The target is YoeB, a bacterial endoribonuclease that acts as the toxin of a toxin-antitoxin pair. The site combines a largely hydrophobic stretch of β-sheet with neighbouring loops and an acidic helix.

Target sequence: MARTLQWDFDAWEDYLYWQSYDKKILKRINQLIKDIIRNPFDGIGKPEPLKKNLAGLWSRRIDDEHRIVYIIESDVIIILSCRGHYN

The binder is a nanobody of 119 residues, starting from: QLQLVESGGGLVQPGGSLRLSCEASGFSVSTNTMYWYRQAPGKQRELVAFINRGGSTNYADSVKGRFTISRDNAKNTVYLQMNSLRPEDTAIYYCAKFDRGGSSIEAYWGKGTPVTVSS

Here is the predicted structure of the unmutated complex.
Amino acid sequence: MARTLQWDFDAWEDYLYWQSYDKKILKRINQLIKDIIRNPFDGIGKPEPLKKNLAGLWSRRIDDEHRIVYIIESDVIIILSCRGHYN
Amino acid sequence: QLQLVESGGGLVQPGGSLRLSCEASGFSVSTNTMYWYRQAPGKQRELVAFINRGGSTNYADSVKGRFTISRDNAKNTVYLQMNSLRPEDTAIYYCAKFDRGGSSIEAYWGKGTPVTVSS
């Protein structure tokens, strides 16, 4: 079953930031989102389930500094952040 | 400072009902996506339900049709109405929110409220 894609407001602001300041990173984020939709638990960017205080969330690498952080459920993917890192 | 306080858990027989509450302070539930998670012993936390800013709701497949998330903005409180409870719903239930702070995502969790479904 296809999932809807939902953006947290902070994640959308991150996306708009990249659109203005680094379109190479924006393209990478677009590639990651397409791959998350096709393959939520495996694929590019070294997908991993987060642990401890962030348990229940997933991440993939944008680059050495930045991560995309998201929630996966059977009928929705929620993008929570696509700028910065986590602990 | 942000706080989330869950209540309403307890012991209930299969087929029974419980209503969980999550009272928020330091921020408004009306301008945030609010989540319920649960964690059974020896298992990872799993998402149960969420309600976004616009009031749209989503549920894990295992609880669809039995659980309802809602909120009362005047009381700054989120609810989880749990009906037709099953032993597999036994867990500690947490309410949560996520923010991107300065340079990293932040997760805010309550202390949890235990629910036991057993005959």
């Amino acid at each position: 079953m296809a999932r809807t894609l939902q953006w947290d407001f902070d994640a959308w602001e991150d996306y708009l930031y990249w659109q203005s300041y680094d379109k190479k990173i924006l393209k990478r984020i677009n590639q990651l989102i397409k791959d998350i939709i096709r393959n939520p638990f495996d694929g590019i960017g070294k997908p991993e389930p987060l642990k401890k205080n962030l348990a229940g969330l997933w991440s993939r690498r944008i680059d050495d500094e930045h991560r995309i952080v998201y929630i996966i459920e059977s009928d929705v993917i929620i993008i929570l952040s696509c700028r910065g890192h986590y602990n | 400072q942000l706080q989330l306080v869950e209540s309403g858990g307890g012991l209930v027989q299969p087929g029974g009902s419980l209503r969980l509450s999550c009272e928020a302070s330091g921020f408004s539930v009306s301008t945030n996506t609010m989540y319920w998670y649960r964690q059974a012993p020896g298992k990872q936390r799993e998402l149960v339900a969420f309600i976004n800013r616009g009031g749209s709701t989503n549920y894990a497949d295992s609880v669809k049709g039995r659980f309802t998330i809602s909120r009362d903005n005047a009381k700054n409180t989120v609810y989880l109405q749990m009906n037709s409870l099953r032993p597999e719903d036994t867990a500690i239930y947490y309410c949560a929110k996520f923010d991107r702070g300065g340079s990293s995502i932040e997760a805010y969790w309550g202390k949890g409220t235990p629910v036991t479904v057993s005959s």

Numbering is sequential along each chain and follows no antibody scheme. All structures and binding effects here are computed, not measured. Each candidate is built on the current lead, the best design so far.

## Candidate 1: Ser103→Ala

Ser103, in the binder's CDR3, shares a backbone hydrogen bond with target His85. Judged against the starting design, alanine confers no appreciable change in predicted binding and is not kept. The bond persists, as it needs only main-chain atoms.

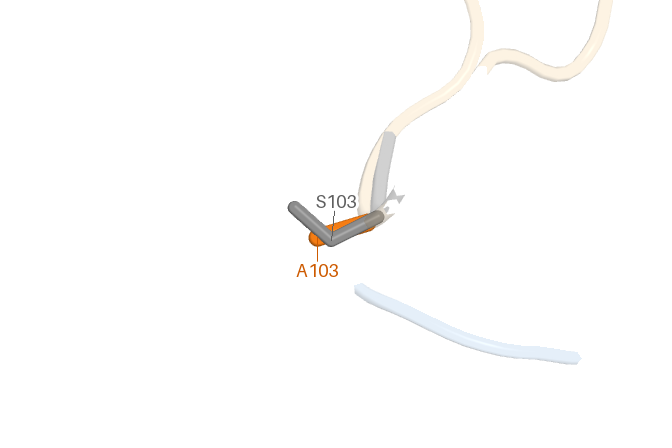
Ser103→Ala, with the old side chain gray and the new one orange; target residues, blue in close-ups, are too distant to appear here. Throughout, dashed lines are the polar contacts of just the one model drawn; a bond that most other predictions lack is treated as absent in the text.

## Candidate 2: Ser104→Asn

Ser104 of CDR3 only grazes target His85 and Tyr86. Asparagine is predicted to leave binding about the same, so the lead stands. It rests against both rings, apparently to little benefit.

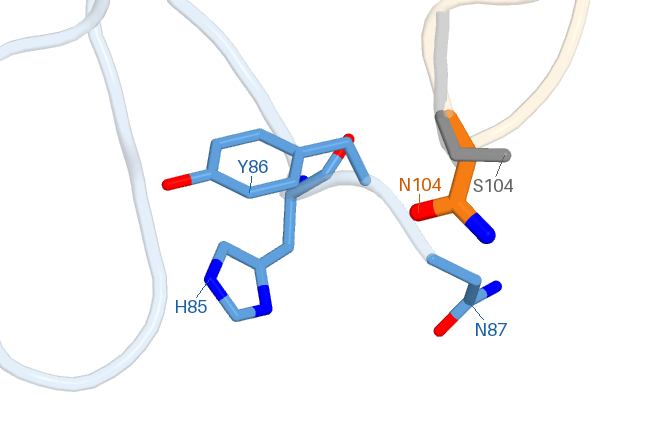
Ser104→Asn beside target His85, Tyr86 and Asn87.

## Candidate 3: Ser103→Leu

A larger, hydrophobic residue replaces the serine that bonds to the backbone of target His85. The modelled interface is about as good as the lead's, and serine stays. Leucine keeps the bond and reaches target Arg83, while elsewhere packing is both gained and lost.

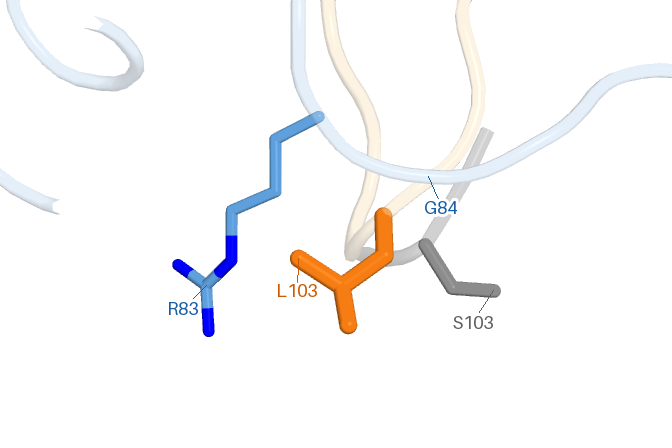
Ser103→Leu beside target Arg83 and Gly84.

## Candidate 4: Ser103→Thr

Threonine adds a methyl group at the same position, opposite target His85. It confers no clear change in computed binding and is set aside. The backbone bond again survives, suggesting that it tolerates varied side chains.

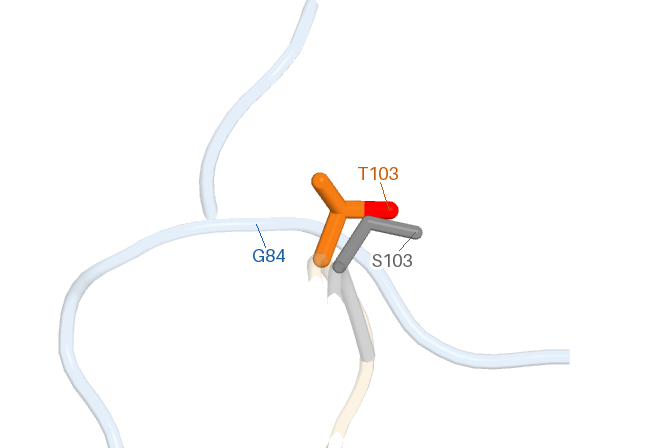
Ser103→Thr near target Gly84.

## Candidate 5: Ile105→Leu

Ile105 of CDR3 lies on a hydrophobic patch formed by target Leu54, Val69 and Leu80. Leucine is predicted to strengthen binding, and this candidate becomes the current lead.

Of that patch, Leu105 retains only Val69 in this model, but it gains a backbone hydrogen bond with target His85. Moving the side-chain branch away from the main chain may let the loop settle into a better bonding geometry.

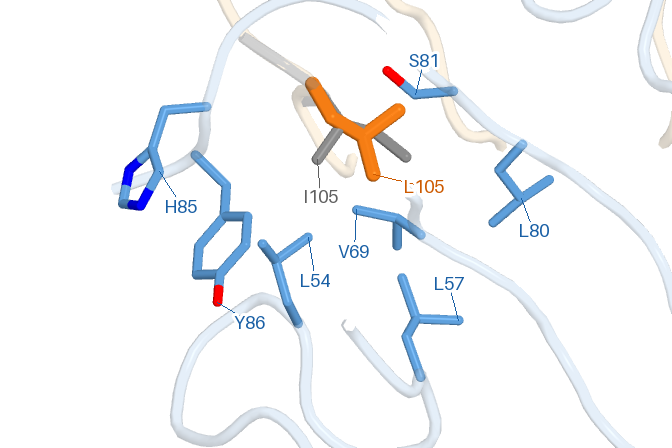
Ile105→Leu among target Leu54, Val69, Leu80 and His85.

## Candidate 6: Ala107→Ile

Ala107 of CDR3 sits against target Asn53 and hydrogen-bonds to it through the binder's backbone. With isoleucine, the modelled interface is worse than the lead's, so alanine stays. Ile107 touches target Leu54 but gives up Asn53. The branched side chain is probably too bulky for that close approach.

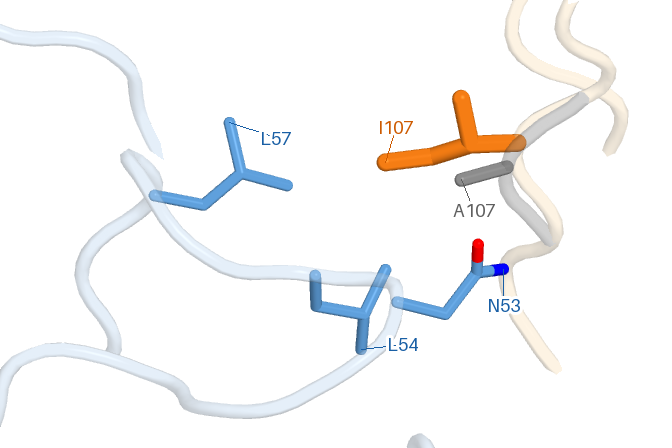
Ala107→Ile beside target Asn53, Leu54 and Leu57.

## Candidate 7: Ala107→Gly

This substitution removes the methyl group next to target Asn53. Against the current lead, it confers diminished predicted binding and is dropped. Glycine scarcely meets the target, and binder Leu105 and Trp109 lose hydrogen bonds to target His85 and the Asn53 side chain, respectively. Added flexibility may loosen this stretch in this particular lead.

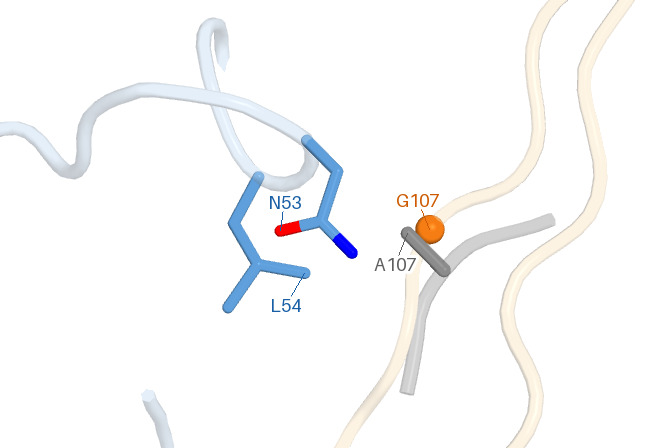
Ala107→Gly beside target Asn53 and Leu54.

## Candidate 8: Asn58→Tyr and Phe98→Tyr

Asn58 of CDR2 hydrogen-bonds to target Asp75, while Phe98 of CDR3 covers target Leu57 and Leu80. Together the substitutions are predicted to strengthen binding, and both enter the lead.

Tyr58 still bonds to Asp75 and also lies across target Glu73, Asp75 and Val76. Tyr98 keeps the phenylalanine's contacts. Elsewhere, binder Thr33 gains a hydrogen bond to target Asp8, and binder Arg100 leaves target Asp10. Broader packing at position 58 is a plausible cause, but neither substitution is tested alone.

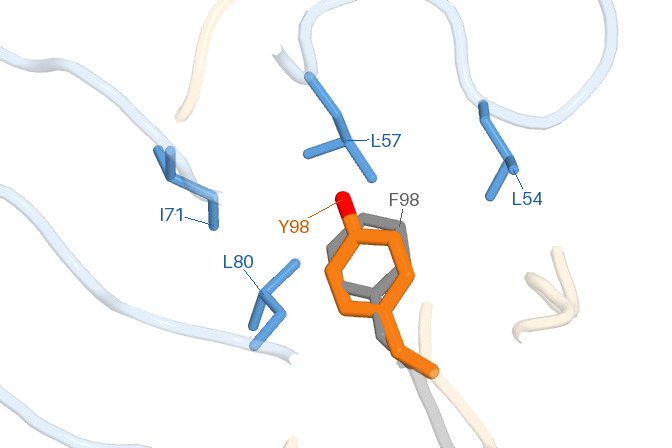
Phe98→Tyr among target Leu54, Leu57, Ile71 and Leu80.

## Candidate 9: Tyr35→Leu

Tyr35 of CDR1 leans on target Ile71 in the sheet. The computed interface with leucine is poorer than the lead's, and tyrosine is retained. Leu35 hardly reaches Ile71, which suggests that hydrophobicity cannot make up for the ring's length and shape.

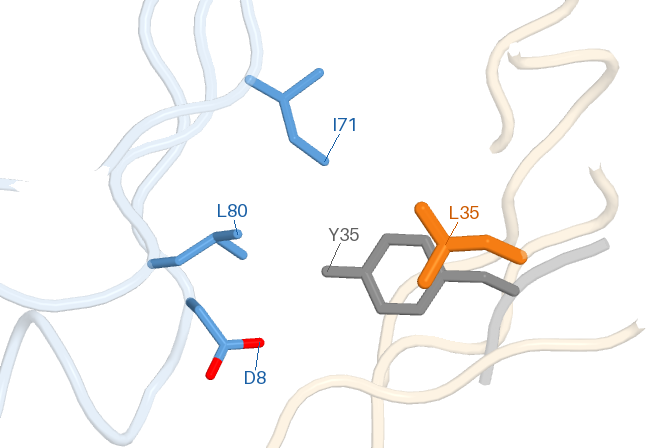
Tyr35→Leu near target Asp8, Ile71 and Leu80.

## Candidate 10: Ala107→Gly

Glycine again replaces the alanine against target Asn53, now in a lead carrying Tyr58 and Tyr98. It confers essentially no change in predicted binding and is not adopted.

Its own contact with Asn53 fades as before, but binder Leu105 and Trp109 lose no hydrogen bonds, and binder Arg53 gains a salt bridge to target Asp10. These differences may explain why glycine is tolerated here.

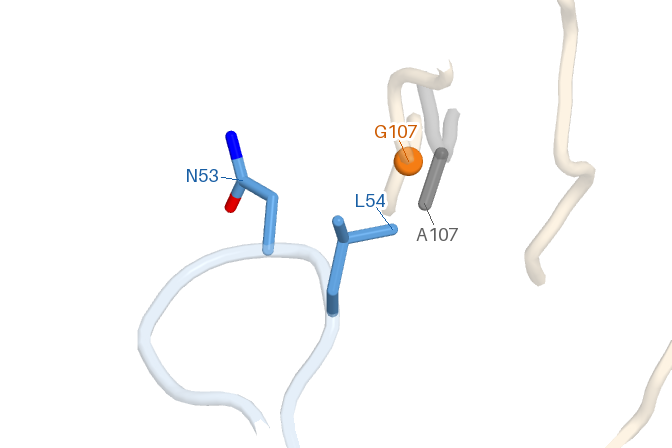
Ala107→Gly with target Asn53 and Leu54.

## Candidate 11: Phe50→Ile

Phe50 of CDR2 contacts target Ile78. Isoleucine is predicted to leave binding roughly unchanged, and the lead stands. The Ile78 contact dwindles and binder Thr33 loses its bond to target Asp8, though a salt bridge from binder Arg53 to target Asp10 may compensate.

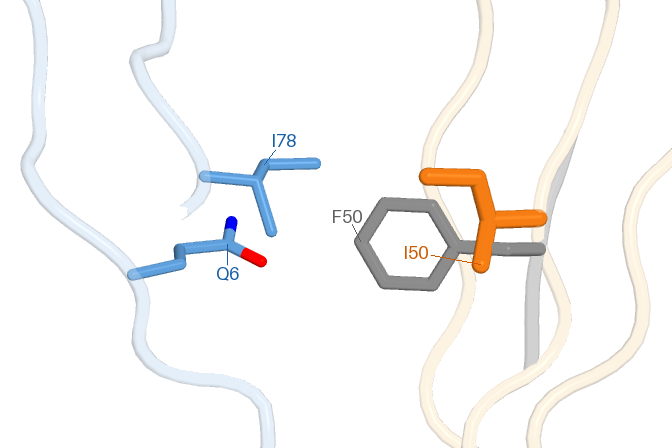
Phe50→Ile near target Gln6 and Ile78.

## Candidate 12: Gly54→Trp and Ala107→His

Gly54 of CDR2 brushes target Phe9, and binder Ala107 holds target Asn53. The modelled interface for this pair is far worse than the lead's, and both are discarded.

Trp54 meets Phe9 and His107 meets target Leu54, but the nanobody shifts. Position 107 releases Asn53, and binder Leu47 and Phe50 come away from target Glu73 and Ile78. Crowding at 107 would fit the isoleucine result, although the tryptophan may also contribute.

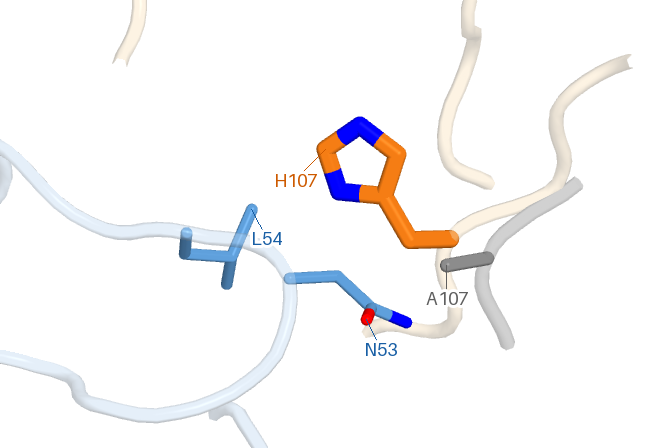
Ala107→His near target Asn53 and Leu54, with the old binder laid onto the new pose.

## Candidate 13: Tyr58→Arg

Binder Tyr58 spans target Glu73, Asp75 and Val76, with a hydrogen bond to Asp75. Judged against the lead, arginine confers weaker predicted binding and is rejected. It forms a salt bridge with Asp75 and touches Val76, but no longer packs against the two acids. An exposed charge pair probably cannot repay the loss of the ring's surface.

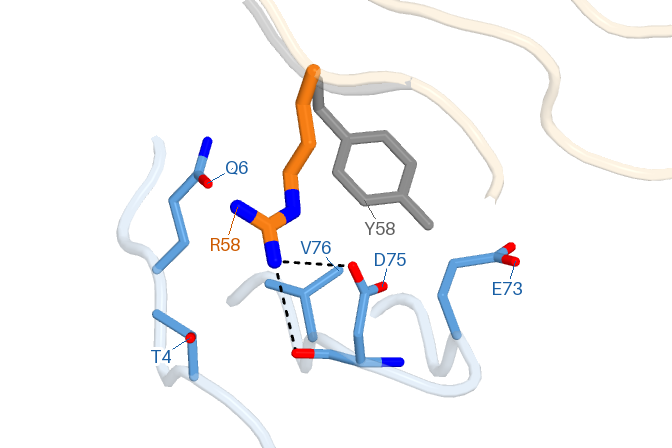
Tyr58→Arg beside target Glu73, Asp75 and Val76.

## Candidate 14: Tyr35→Met

A flexible chain replaces the binder ring that rests on target Ile71. Methionine is predicted to weaken binding greatly, so tyrosine stays. Met35 finds no stable contact, and binder Tyr58 switches its hydrogen bond from target Asp75 to Glu73. As with leucine, the ring's rigid reach seems to be missed.

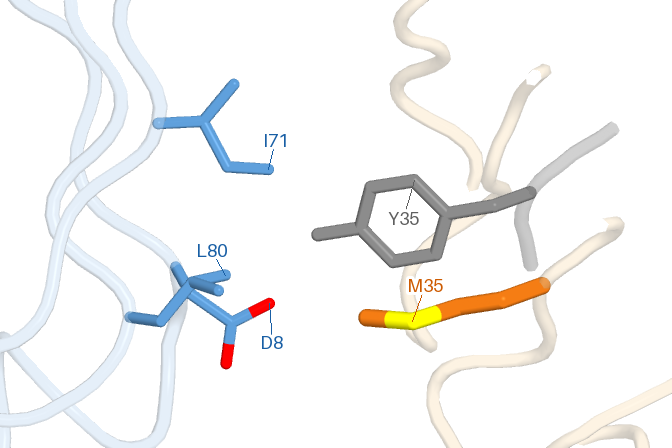
Tyr35→Met near target Asp8, Ile71 and Leu80.

## Candidate 15: Tyr58→Arg and Ser104→Glu

Binder Tyr58 covers the target's Asp75 loop, while binder Ser104 skims target His85, Tyr86 and Asn87. The computed interface is worse than the lead's, and neither substitution is kept.

Arg58 pairs with Asp75 and touches target Thr4 and Val76, and Glu104 hydrogen-bonds to Asn87. Since arginine alone is also unfavorable, losing the tyrosine is the likely cause.

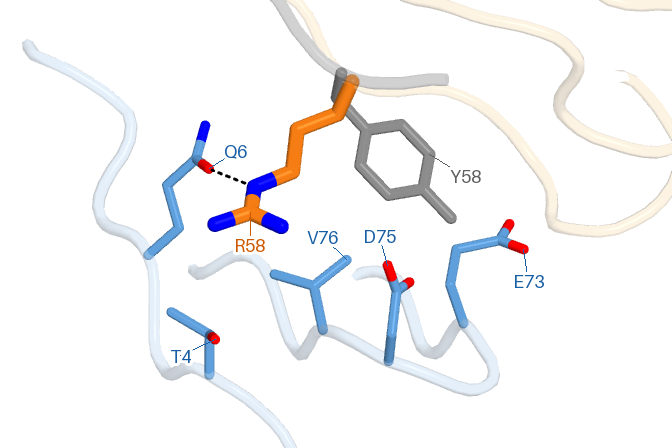
Tyr58→Arg with target Thr4, Glu73, Asp75 and Val76.

## Candidate 16: Ser103→Leu

Binder Ser103 still bonds to the backbone of target His85, now in a lead carrying Tyr58, Tyr98 and Leu105. Here leucine confers improved predicted binding and joins the lead.

Leu103 keeps the bond and lies against target Arg83. Binder Arg100 loses a hydrogen bond to that residue's backbone but also escapes its positive charge, and binder Asp99 no longer sits close to target Asp10. Relief of these repulsions, not seen in candidate 3, may explain the different outcome.

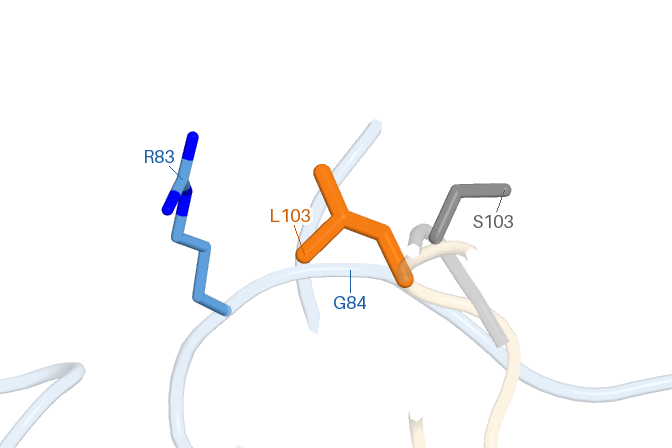
Ser103→Leu with target Arg83 and Gly84.

## Candidate 17: Ser104→Thr

In the current lead, binder Ser104 hydrogen-bonds to target Asn87. Threonine is predicted to leave binding about the same and is not taken up. It exchanges that bond for packing against target Tyr86, apparently an even trade.

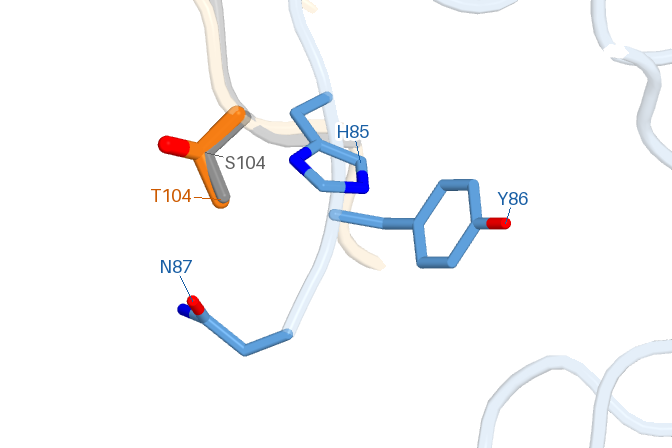
Ser104→Thr beside target His85, Tyr86 and Asn87.

## Candidate 18: Ser104→Thr and Ala107→Gly

Binder Ser104 and Ala107 bond to target Asn87 and Asn53, respectively. With both replaced, the modelled interface roughly equals that of the lead, which stands. Thr104 meets target Tyr86, and Gly107 keeps little contact. New packing of binder Trp109 against Asn53 may help offset the loss.

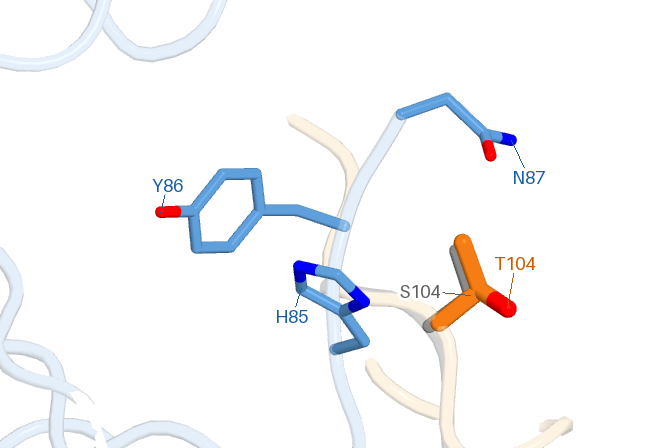
Ser104→Thr with target His85, Tyr86 and Asn87.

## The resulting design

The best design is candidate 16, which carries Asn58→Tyr, Phe98→Tyr, Ser103→Leu and Ile105→Leu. It is predicted to bind far better than the starting nanobody, and its interface is modelled with confidence.

Final sequence: QLQLVESGGGLVQPGGSLRLSCEASGFSVSTNTMYWYRQAPGKQRELVAFINRGGSTYYADSVKGRFTISRDNAKNTVYLQMNSLRPEDTAIYYCAKYDRGGLSLEAYWGKGTPVTVSS

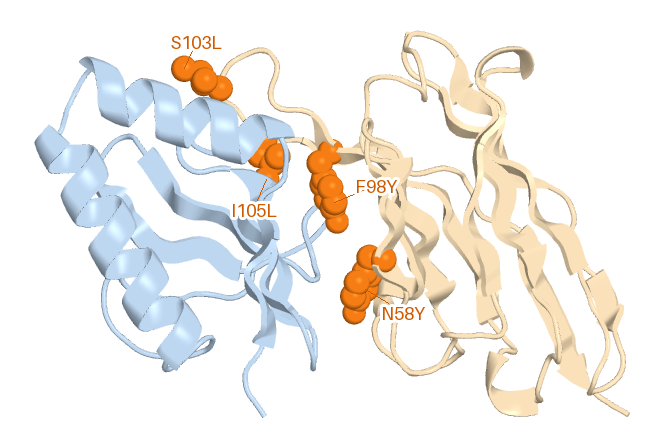
The final complex, with the target pale blue, the binder pale orange and the side chains that differ from the start as orange spheres.

## What YoeB wants from a binder

The predictions favor hydrophobic cover of the sheet, secured by hydrogen bonds to the loops. In CDR3, this means an aromatic residue at 98 over target Leu57 and Leu80, leucine at 105 by target Leu54 and Val69, and, with the other substitutions present, leucine at 103 against target Arg83. Both leucines bond through their backbones to target His85. A small residue at 107, most reliably alanine, joins binder Trp109 in holding target Asn53.

Outside CDR3, tyrosine is favored over arginine at 58, despite the acidic surroundings. It is also favored at 35, although that ring is not among the final model's steady contacts, so contacts explain its role only partly. Salt bridges from binder Lys64 to target Asp75 and binder Arg100 to target Asp14 flank the site, but are not tested directly. Positions 50 and 104 tolerate the single substitutions tried.

The predictions argue against replacing Tyr35 with a nonaromatic chain, trading the Tyr58 ring for a positive charge, adding bulk at 107 and, more tentatively, leaving like charges near target Asp10 and Arg83.